Client: Which surface of the target does this minibinder cover?

Consultant: A mostly helical face of a putative pre-16S rRNA nuclease from Clostridia. Its centre is hydrophobic, with arginines at one end and a leucine-bearing loop beside charged residues at the other.

Client: Here is the target sequence: MVILSVDYGDVRTGIAVCDKNELLASPIGTINQPDVEKLCDEIIKICNEYKAEMICLGLPKNMDGSEGFRAEHVKEFAEILREKSGLPLEFVDERLTTVAAHRALNETNTRGKKRKNIVDTVSAVMILENFLTIRKNQK

And the starting binder, 64 residues long: PEEILRLFEKLMRAGKEEDLLRLKREFERVAAEEGEVDAEDRVLRMMFEEIARNRLERVREAQQ

The predicted pose of the binder on its target:
Amino acid sequence: MVILSVDYGDVRTGIAVCDKNELLASPIGTINQPDVEKLCDEIIKICNEYKAEMICLGLPKNMDGSEGFRAEHVKEFAEILREKSGLPLEFVDERLTTVAAHRALNETNTRGKKRKNIVDTVSAVMILENFLTIRKNQK
Amino acid sequence: PEEILRLFEKLMRAGKEEDLLRLKREFERVAAEEGEVDAEDRVLRMMFEEIARNRLERVREAQQ
């Protein structure tokens, strides 16, 4: 299944995609779009280009399993994206992954934009890698 | 630090077992040669190891 991952962020959103055999997760890029509707339109364009059949989205829960404001924000975005794309959308829990550690560091770090953009695309790849591992273990 | 980012670029394209194993060895060499690194660089290294490990496992299973 061709799956597109989304690392939704306030300023930058990372996108990755896998092959139909679910072996290789590759970065597509980072979208710098603060408007949610336009961001969804950009993501849907990528979905159409790569013929994505499913979207997975990172979900930043608190370590105790509760959902804070960030998780609620991501869920609100996910509903808009699910409706506009018409694609199945699933969440990837970020609590025990390197993505969670990276996200926490990026919220306080003002390090160079080039490095931050590269790291954000890697984060989308990591979300997808984790989702593919979950899918493999469920089969 | 720039070597780690270069290794990430290569990792993103690596789909064969031999390439993944070579990249893991090169990453370990670079990590052993570096002095103290900040928290972001430590996170980047953890991300590299996680991706490489998981991808290598999937590639090996596909070769069975």
């Amino acid at each position: 299944m061709v799956i597109l991952s989304v690392d939704y962020g306030d300023v930058r959103t990372g996108i990755a995609v896998c092959d139909k055999n679910e072996l290789l997760a590759s970065p597509i890029g980072t979208i710098n779009q603060p408007d949610v509707e336009k961001l969804c339109d950009e993501i849907i364009k990528i979905c159409n280009e790569y013929k994505a059949e499913m979207i997975c989205l990172g979900l930043p829960k608190n370590m105790d399993g509760s959902e804070g404001f960030r998780a609620e924000h991501v869920k609100e975005f996910a509903e808009i994206l699910r409706e506009k794309s018409g694609l199945p959308l699933e969440f990837v829990d970020e609590r025990l992954t390197t993505v969670a550690a990276h996200r926490a560091l990026n919220e306080t770090n003002t390090r160079g934009k080039k490095r931050k953009n590269i790291v954000d695309t890697v984060s989308a790849v990591m979300i997808l890698e984790n989702f593919l591992t979950i899918r493999k273990n469920q089969k | 630090p720039e070597e780690i980012l270069r290794l990430f670029e290569k990792l993103m394209r690596a789909g064969k077992e031999e390439d993944l194993l070579r990249l893991k060895r090169e990453f370990e060499r670079v990590a052993a040669e570096e002095g103290e690194v900040d928290a972001e660089d430590r996170v980047l290294r953890m991300m590299f190891e996680e991706i490489a490990r998981n991808r290598l496992e999937r590639v090996r299973e596909a070769q069975q």

What are the comparisons based on?

Consultant: Structures and outcomes alike are computed, with nothing measured in an assay. Each variant is built on and compared with the best so far, the working design.

Client: Binder Glu50, in helix 3, rests against target Met126. How does E50S affect the thermodynamic favourability of binding?

Consultant: It is predicted to be essentially unaffected. Serine still reaches target Met126, so the long acidic side chain seems dispensable. The starting binder remains the working design.

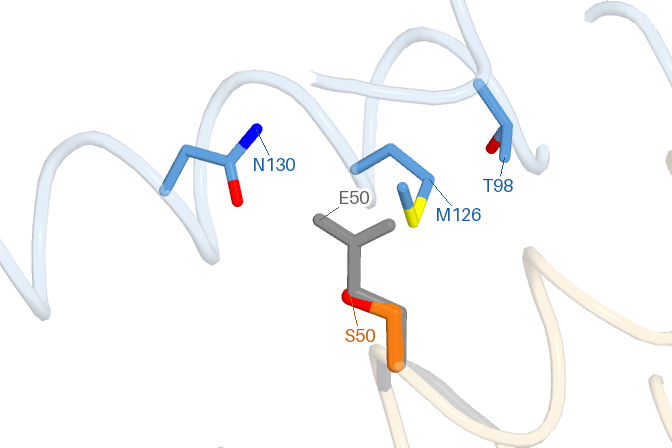
E50S near target Thr98, Met126 and Asn130, with the old side chain gray, the new one orange and target residues blue. Here and below, any dashes link polar atoms that lie close in one sampled model; the text follows the consensus of the predictions, so the two can differ.

Client: Binder Arg55 touches target Leu24, hydrogen-bonds to the Ala25 backbone and forms a salt bridge with Glu129. Binder Glu57 grazes target Lys136. Explain what R55E with E57M does.

Consultant: The pair is predicted to impair binding severely and is dropped. No reliable bound arrangement emerges. Placing an acid opposite target Glu129 could be responsible, but this variant cannot separate the mutations.

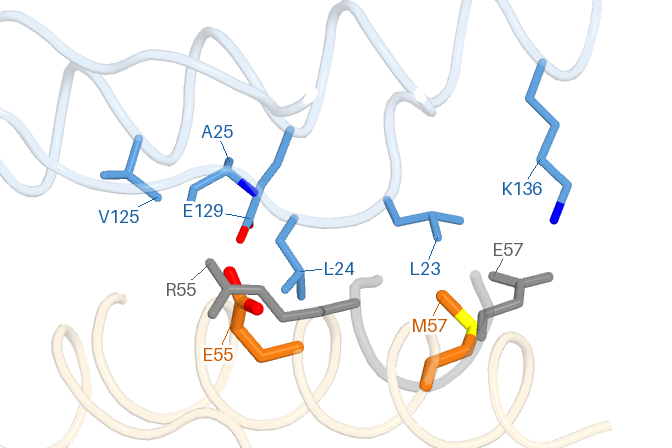
R55E and E57M with target Leu24, Ala25, Glu129 and Lys136.

Client: Binder Glu40 hydrogen-bonds to target Asn109 and pairs with the charges of Arg111 and Arg115. What verdict would you give E40T?

Consultant: Neutral; predicted binding is flat, and the mutation is not kept. Threonine lies against target Arg115 without those polar links. Exposed charge pairs compete with water, which may explain their small net value here.

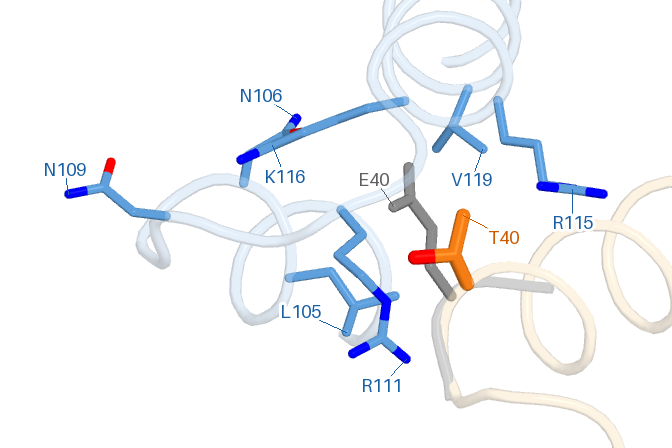
E40T beside target Asn109, Arg111 and Arg115.

Client: E57K reverses the charge of the binder residue that skims target Lys136. Is binding tightened or loosened?

Consultant: Seemingly neither, in the prediction. Lysine only brushes target Asn137, suggesting a position too peripheral for its charge to matter much. The glutamate stays.

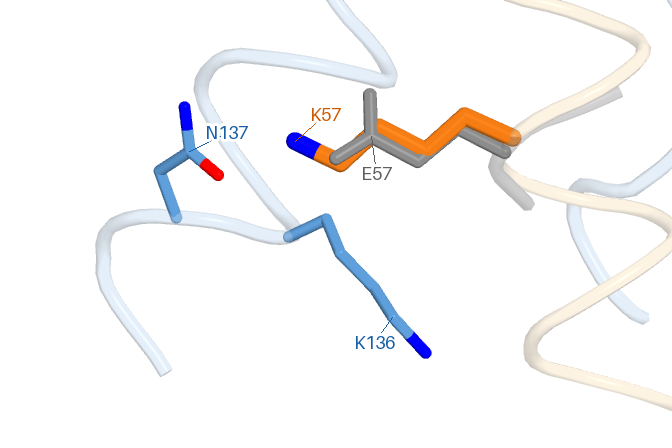
E57K near target Lys136 and Asn137.

Client: Binder Asp41 forms salt bridges with target Arg111 and Arg115, while binder Arg55 engages target Leu24, Ala25 and Glu129. Does D41H with R55L bring stronger binding than the working design?

Consultant: No, predicted binding weakens greatly, and the pair is discarded. The binder cannot be placed with confidence. Both mutations remove charges that complement the target, so either could contribute.

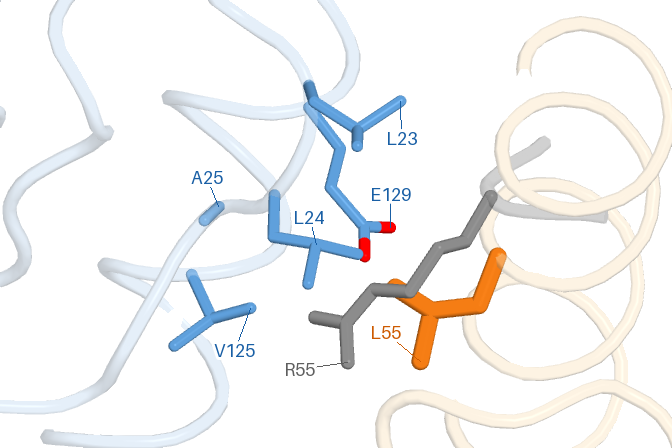
R55L with target Leu24, Ala25 and Glu129.

Client: D41T changes only that aspartate, the partner of target Arg111 and Arg115. What happens to the favourability of binding?

Consultant: It is computed to stay about level, so the aspartate remains. Threonine hydrogen-bonds to target Arg115. The salt bridges thus look optional, which casts suspicion on R55L in the previous variant, although histidine may behave differently from threonine.

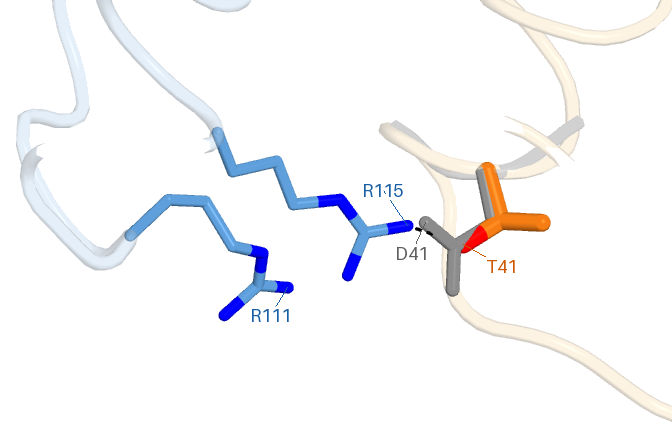
D41T beside target Arg111 and Arg115.

Client: In binder helix 1, Phe8 leans on target Val122. Explain what F8L does to binding.

Consultant: It enhances predicted binding and enters the working design. Leucine keeps the contact with target Val122, which binder Met12 now also reaches. Binder Met47 gains target Val119 and binder Glu40 settles against target Arg111, though binder Arg58 loses its salt bridge to target Glu129. A smaller hydrophobic side chain may let its neighbours fit more closely.

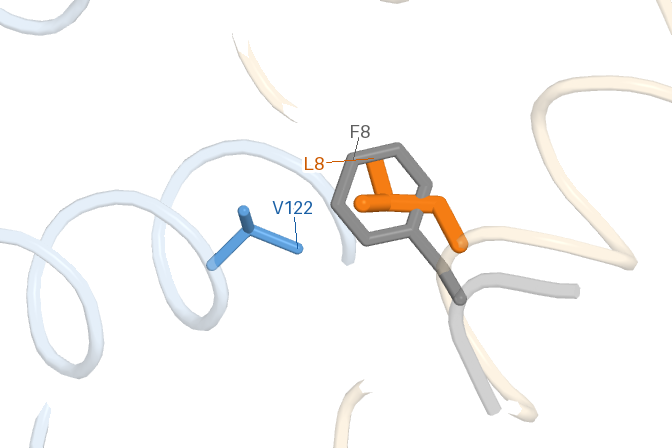
F8L against target Val122.

Client: Near the end of binder helix 3, Glu61 forms a salt bridge with target Lys136. Your verdict on E61L?

Consultant: Unfavourable; modelled binding goes down, so the glutamate is retained. Leucine makes only glancing contact with the lysine and cannot complement its charge, the likely reason for the loss.

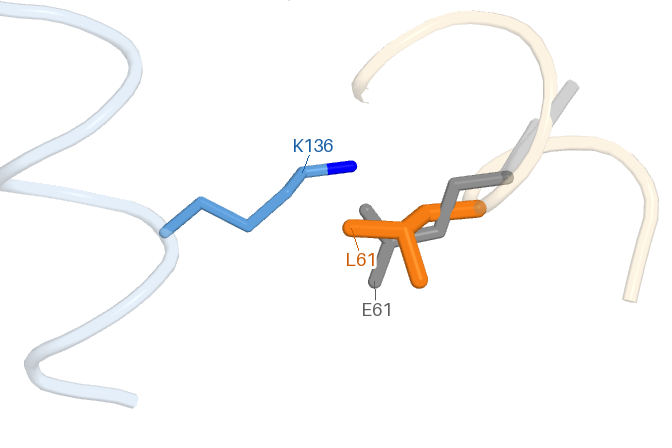
E61L beside target Lys136.

Client: Binder Ala31, in helix 2, has no consistent contact with the target. Does A31V tighten or loosen binding?

Consultant: Neither, by the look of the prediction, and it is not adopted. Valine also stays clear, probably why it matters little. Elsewhere, binder Glu40 trades its hydrogen bond to target Asn109 for contact with target Leu105.

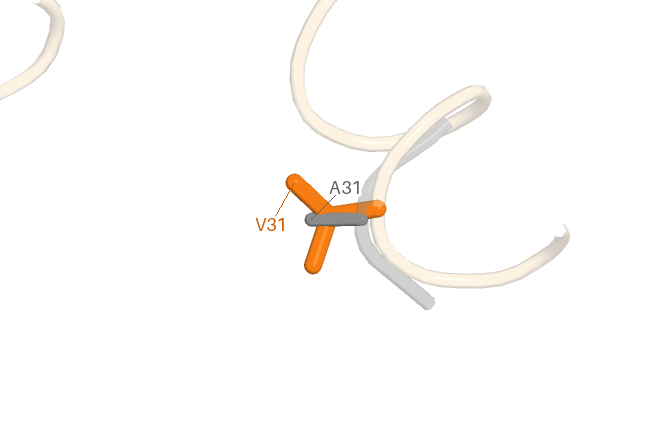
A31V, with no target residue close enough to be drawn.

Client: Ala14 sits in a binder loop, just brushing target Leu24. Does A14I give stronger binding?

Consultant: No, binding is expected to weaken, and alanine stays. Isoleucine still scarcely reaches target Leu24, while binder Arg58 regains its salt bridge to target Glu129. These contacts do not explain the decline; perhaps a branched side chain suits the loop poorly.

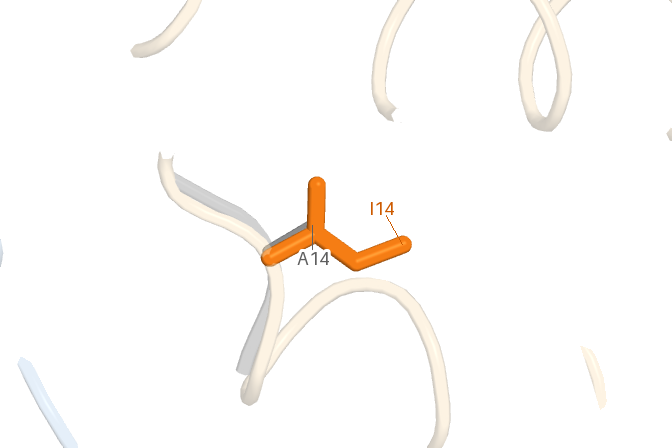
A14I, with no target residue near enough to appear.

Client: Binder Glu40 currently engages target Asn109 and Arg111, and binder Arg55 still links target Leu24, Ala25 and Glu129. How does E40T with R55Y affect the favourability of binding?

Consultant: It falls sharply in the prediction, leaving no trustworthy placement, and neither mutation is kept. E40T alone is neutral in the starting binder, so R55Y is the likelier cause. Tyrosine offers bulk but lacks the positive, hydrogen-bonding tip that lets arginine engage both a backbone carbonyl and an acid.

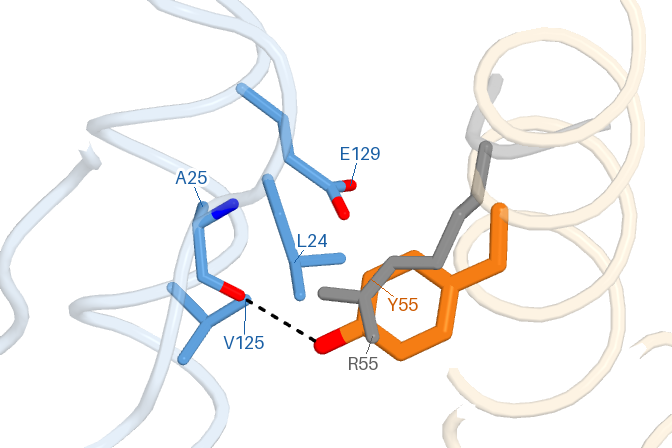
R55Y with target Leu24, Ala25, Val125 and Glu129.

Client: Binder Met12, in helix 1, nestles among target Pro27, Val122 and Val125. Explain the effect of M12F.

Consultant: It impairs computed binding and is set aside. Phenylalanine keeps those partners, and binder Ile51 and Arg58 gain interactions with target Glu129. However, binder Leu5, Leu8 and Ala39 lose target Ile118, Val122 and Leu105, respectively. The rigid ring may prop apart surfaces that flexible methionine allows to meet.

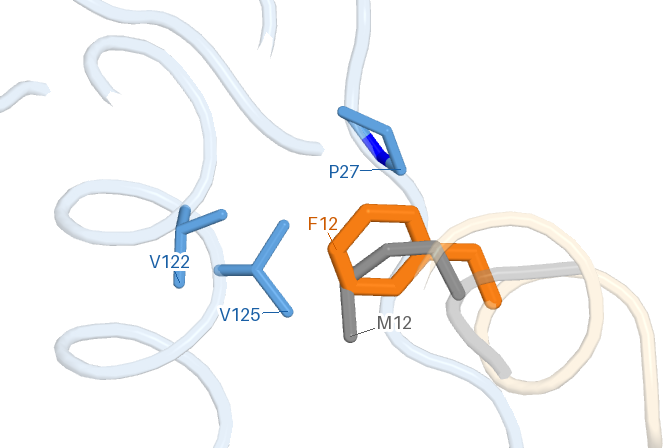
M12F among target Pro27, Val122 and Val125.

Client: Binder Asp38, in the loop before helix 3, makes a salt bridge with target Arg111. What verdict does D38A get?

Consultant: Strongly unfavourable; predicted binding drops steeply, so the aspartate stays. There is no dependable complex to inspect. Losing the charge pair is a plausible cause, and an aspartate here might also stabilise the start of the helix.

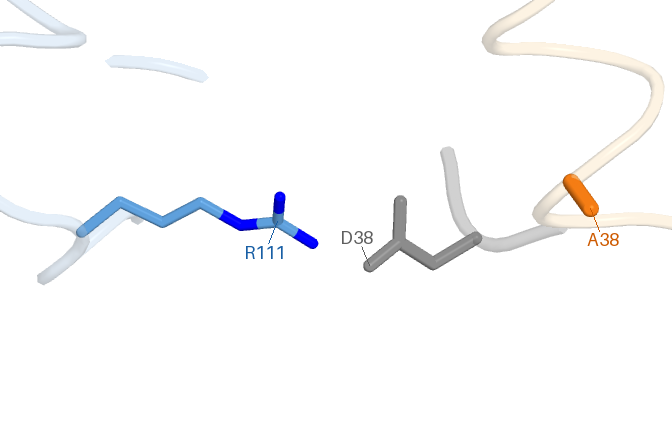
D38A near target Arg111, with the variant laid onto the earlier design's pose.

Client: Binder Gly15 is a loop residue at the fringe of target Leu24. With G15S, is binding tightened or loosened?

Consultant: Tightened, according to the prediction, and G15S joins the working design. Serine itself hardly meets the target, but binder Val59 now contacts target Leu24, and binder Arg55 lies more snugly against target Glu129. The benefit may be indirect, through a less flexible loop.

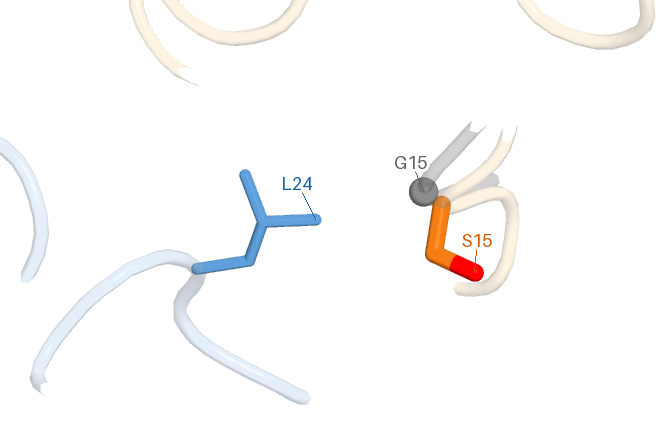
G15S near target Leu24.

Client: Binder Pro1 grazes target Arg115, and binder Ile51 in helix 3 sits on target Met126. Does P1S with I51L bring stronger binding?

Consultant: Yes, stronger binding is predicted, and both are carried forward. Each new residue keeps its predecessor's contact. Binder Met12 gains target Thr121 and binder Met46 gains target Thr98, while binder Met47 loses target Thr98 and His102. Leucine's different branching may adjust the hydrophobic fit, but neither mutation can be credited alone.

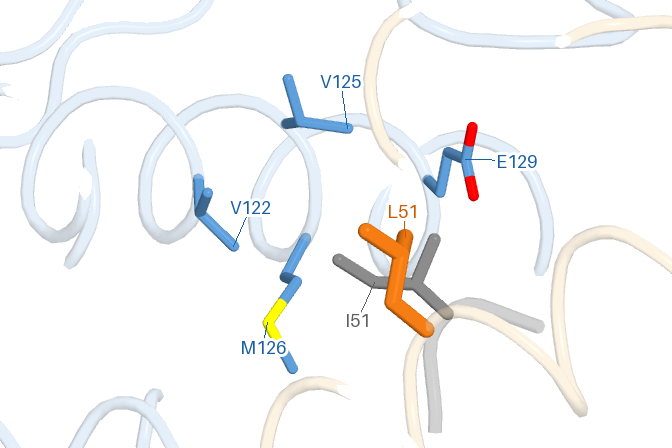
I51L with target Val122, Val125, Met126 and Glu129.

Client: Binder Glu40 still has its hydrogen bond to target Asn109 and salt bridge to target Arg111. How does E40W affect the favourability of binding?

Consultant: It is about the same in the model, so the glutamate is kept. Tryptophan spreads over target Leu105, Asn109, Arg111, Arg115 and Val119. Target Arg115 gains a salt bridge with binder Glu2 and loses contact with binder Leu44. Broader packing may simply offset the lost polar bonds.

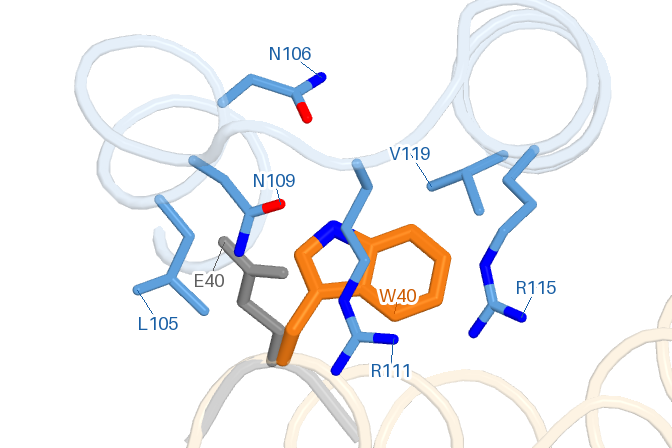
E40W among target Leu105, Asn109, Arg111, Arg115 and Val119.

Client: Which design ranks best overall?

Consultant: The one carrying P1S, F8L, G15S and I51L. It is predicted to bind far better than the start, with a confidently modelled interface. Its sequence is: SEEILRLLEKLMRASKEEDLLRLKREFERVAAEEGEVDAEDRVLRMMFEELARNRLERVREAQQ

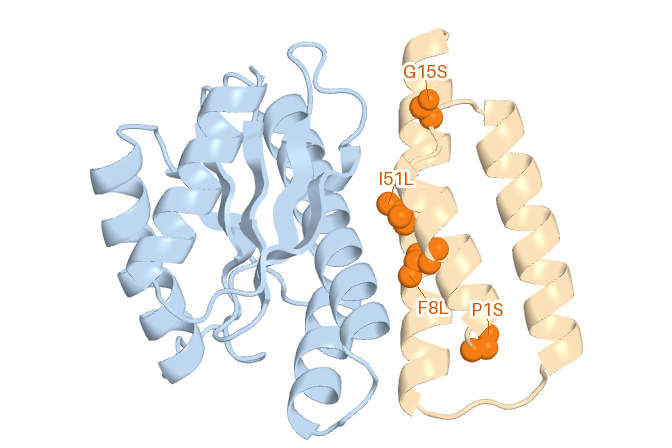
The final complex, with the target pale blue, the binder pale orange and side chains that differ from the start as orange spheres.

Client: What does this target want from a binder?

Consultant: The predictions favour aliphatic side chains over the hydrophobic centre around target Val122, Val125 and Met126. On the binder, that means Leu8 and Met12, each preferred to phenylalanine, alongside Met47 and Leu51, the latter assessed only together with Ser1. Binder Val43 extends this surface to target Leu105, though no variant probes it. In the loop after helix 1, the predictions prefer small residues, Ala14 and Ser15.

Around that centre, they favour particular charge pairs: binder Asp38 with target Arg111, binder Glu61 with target Lys136, and binder Arg55 with target Glu129, where it also reaches the target's Ala25 backbone. Every variant replacing that arginine fares far worse, although each carries another mutation. Binder positions 31, 40, 41, 50 and 57 tolerate the single mutations tried, without gain. The changes to avoid, by these predictions, are breaking those charge pairs, putting phenylalanine at 8 or 12, and enlarging position 14 to isoleucine.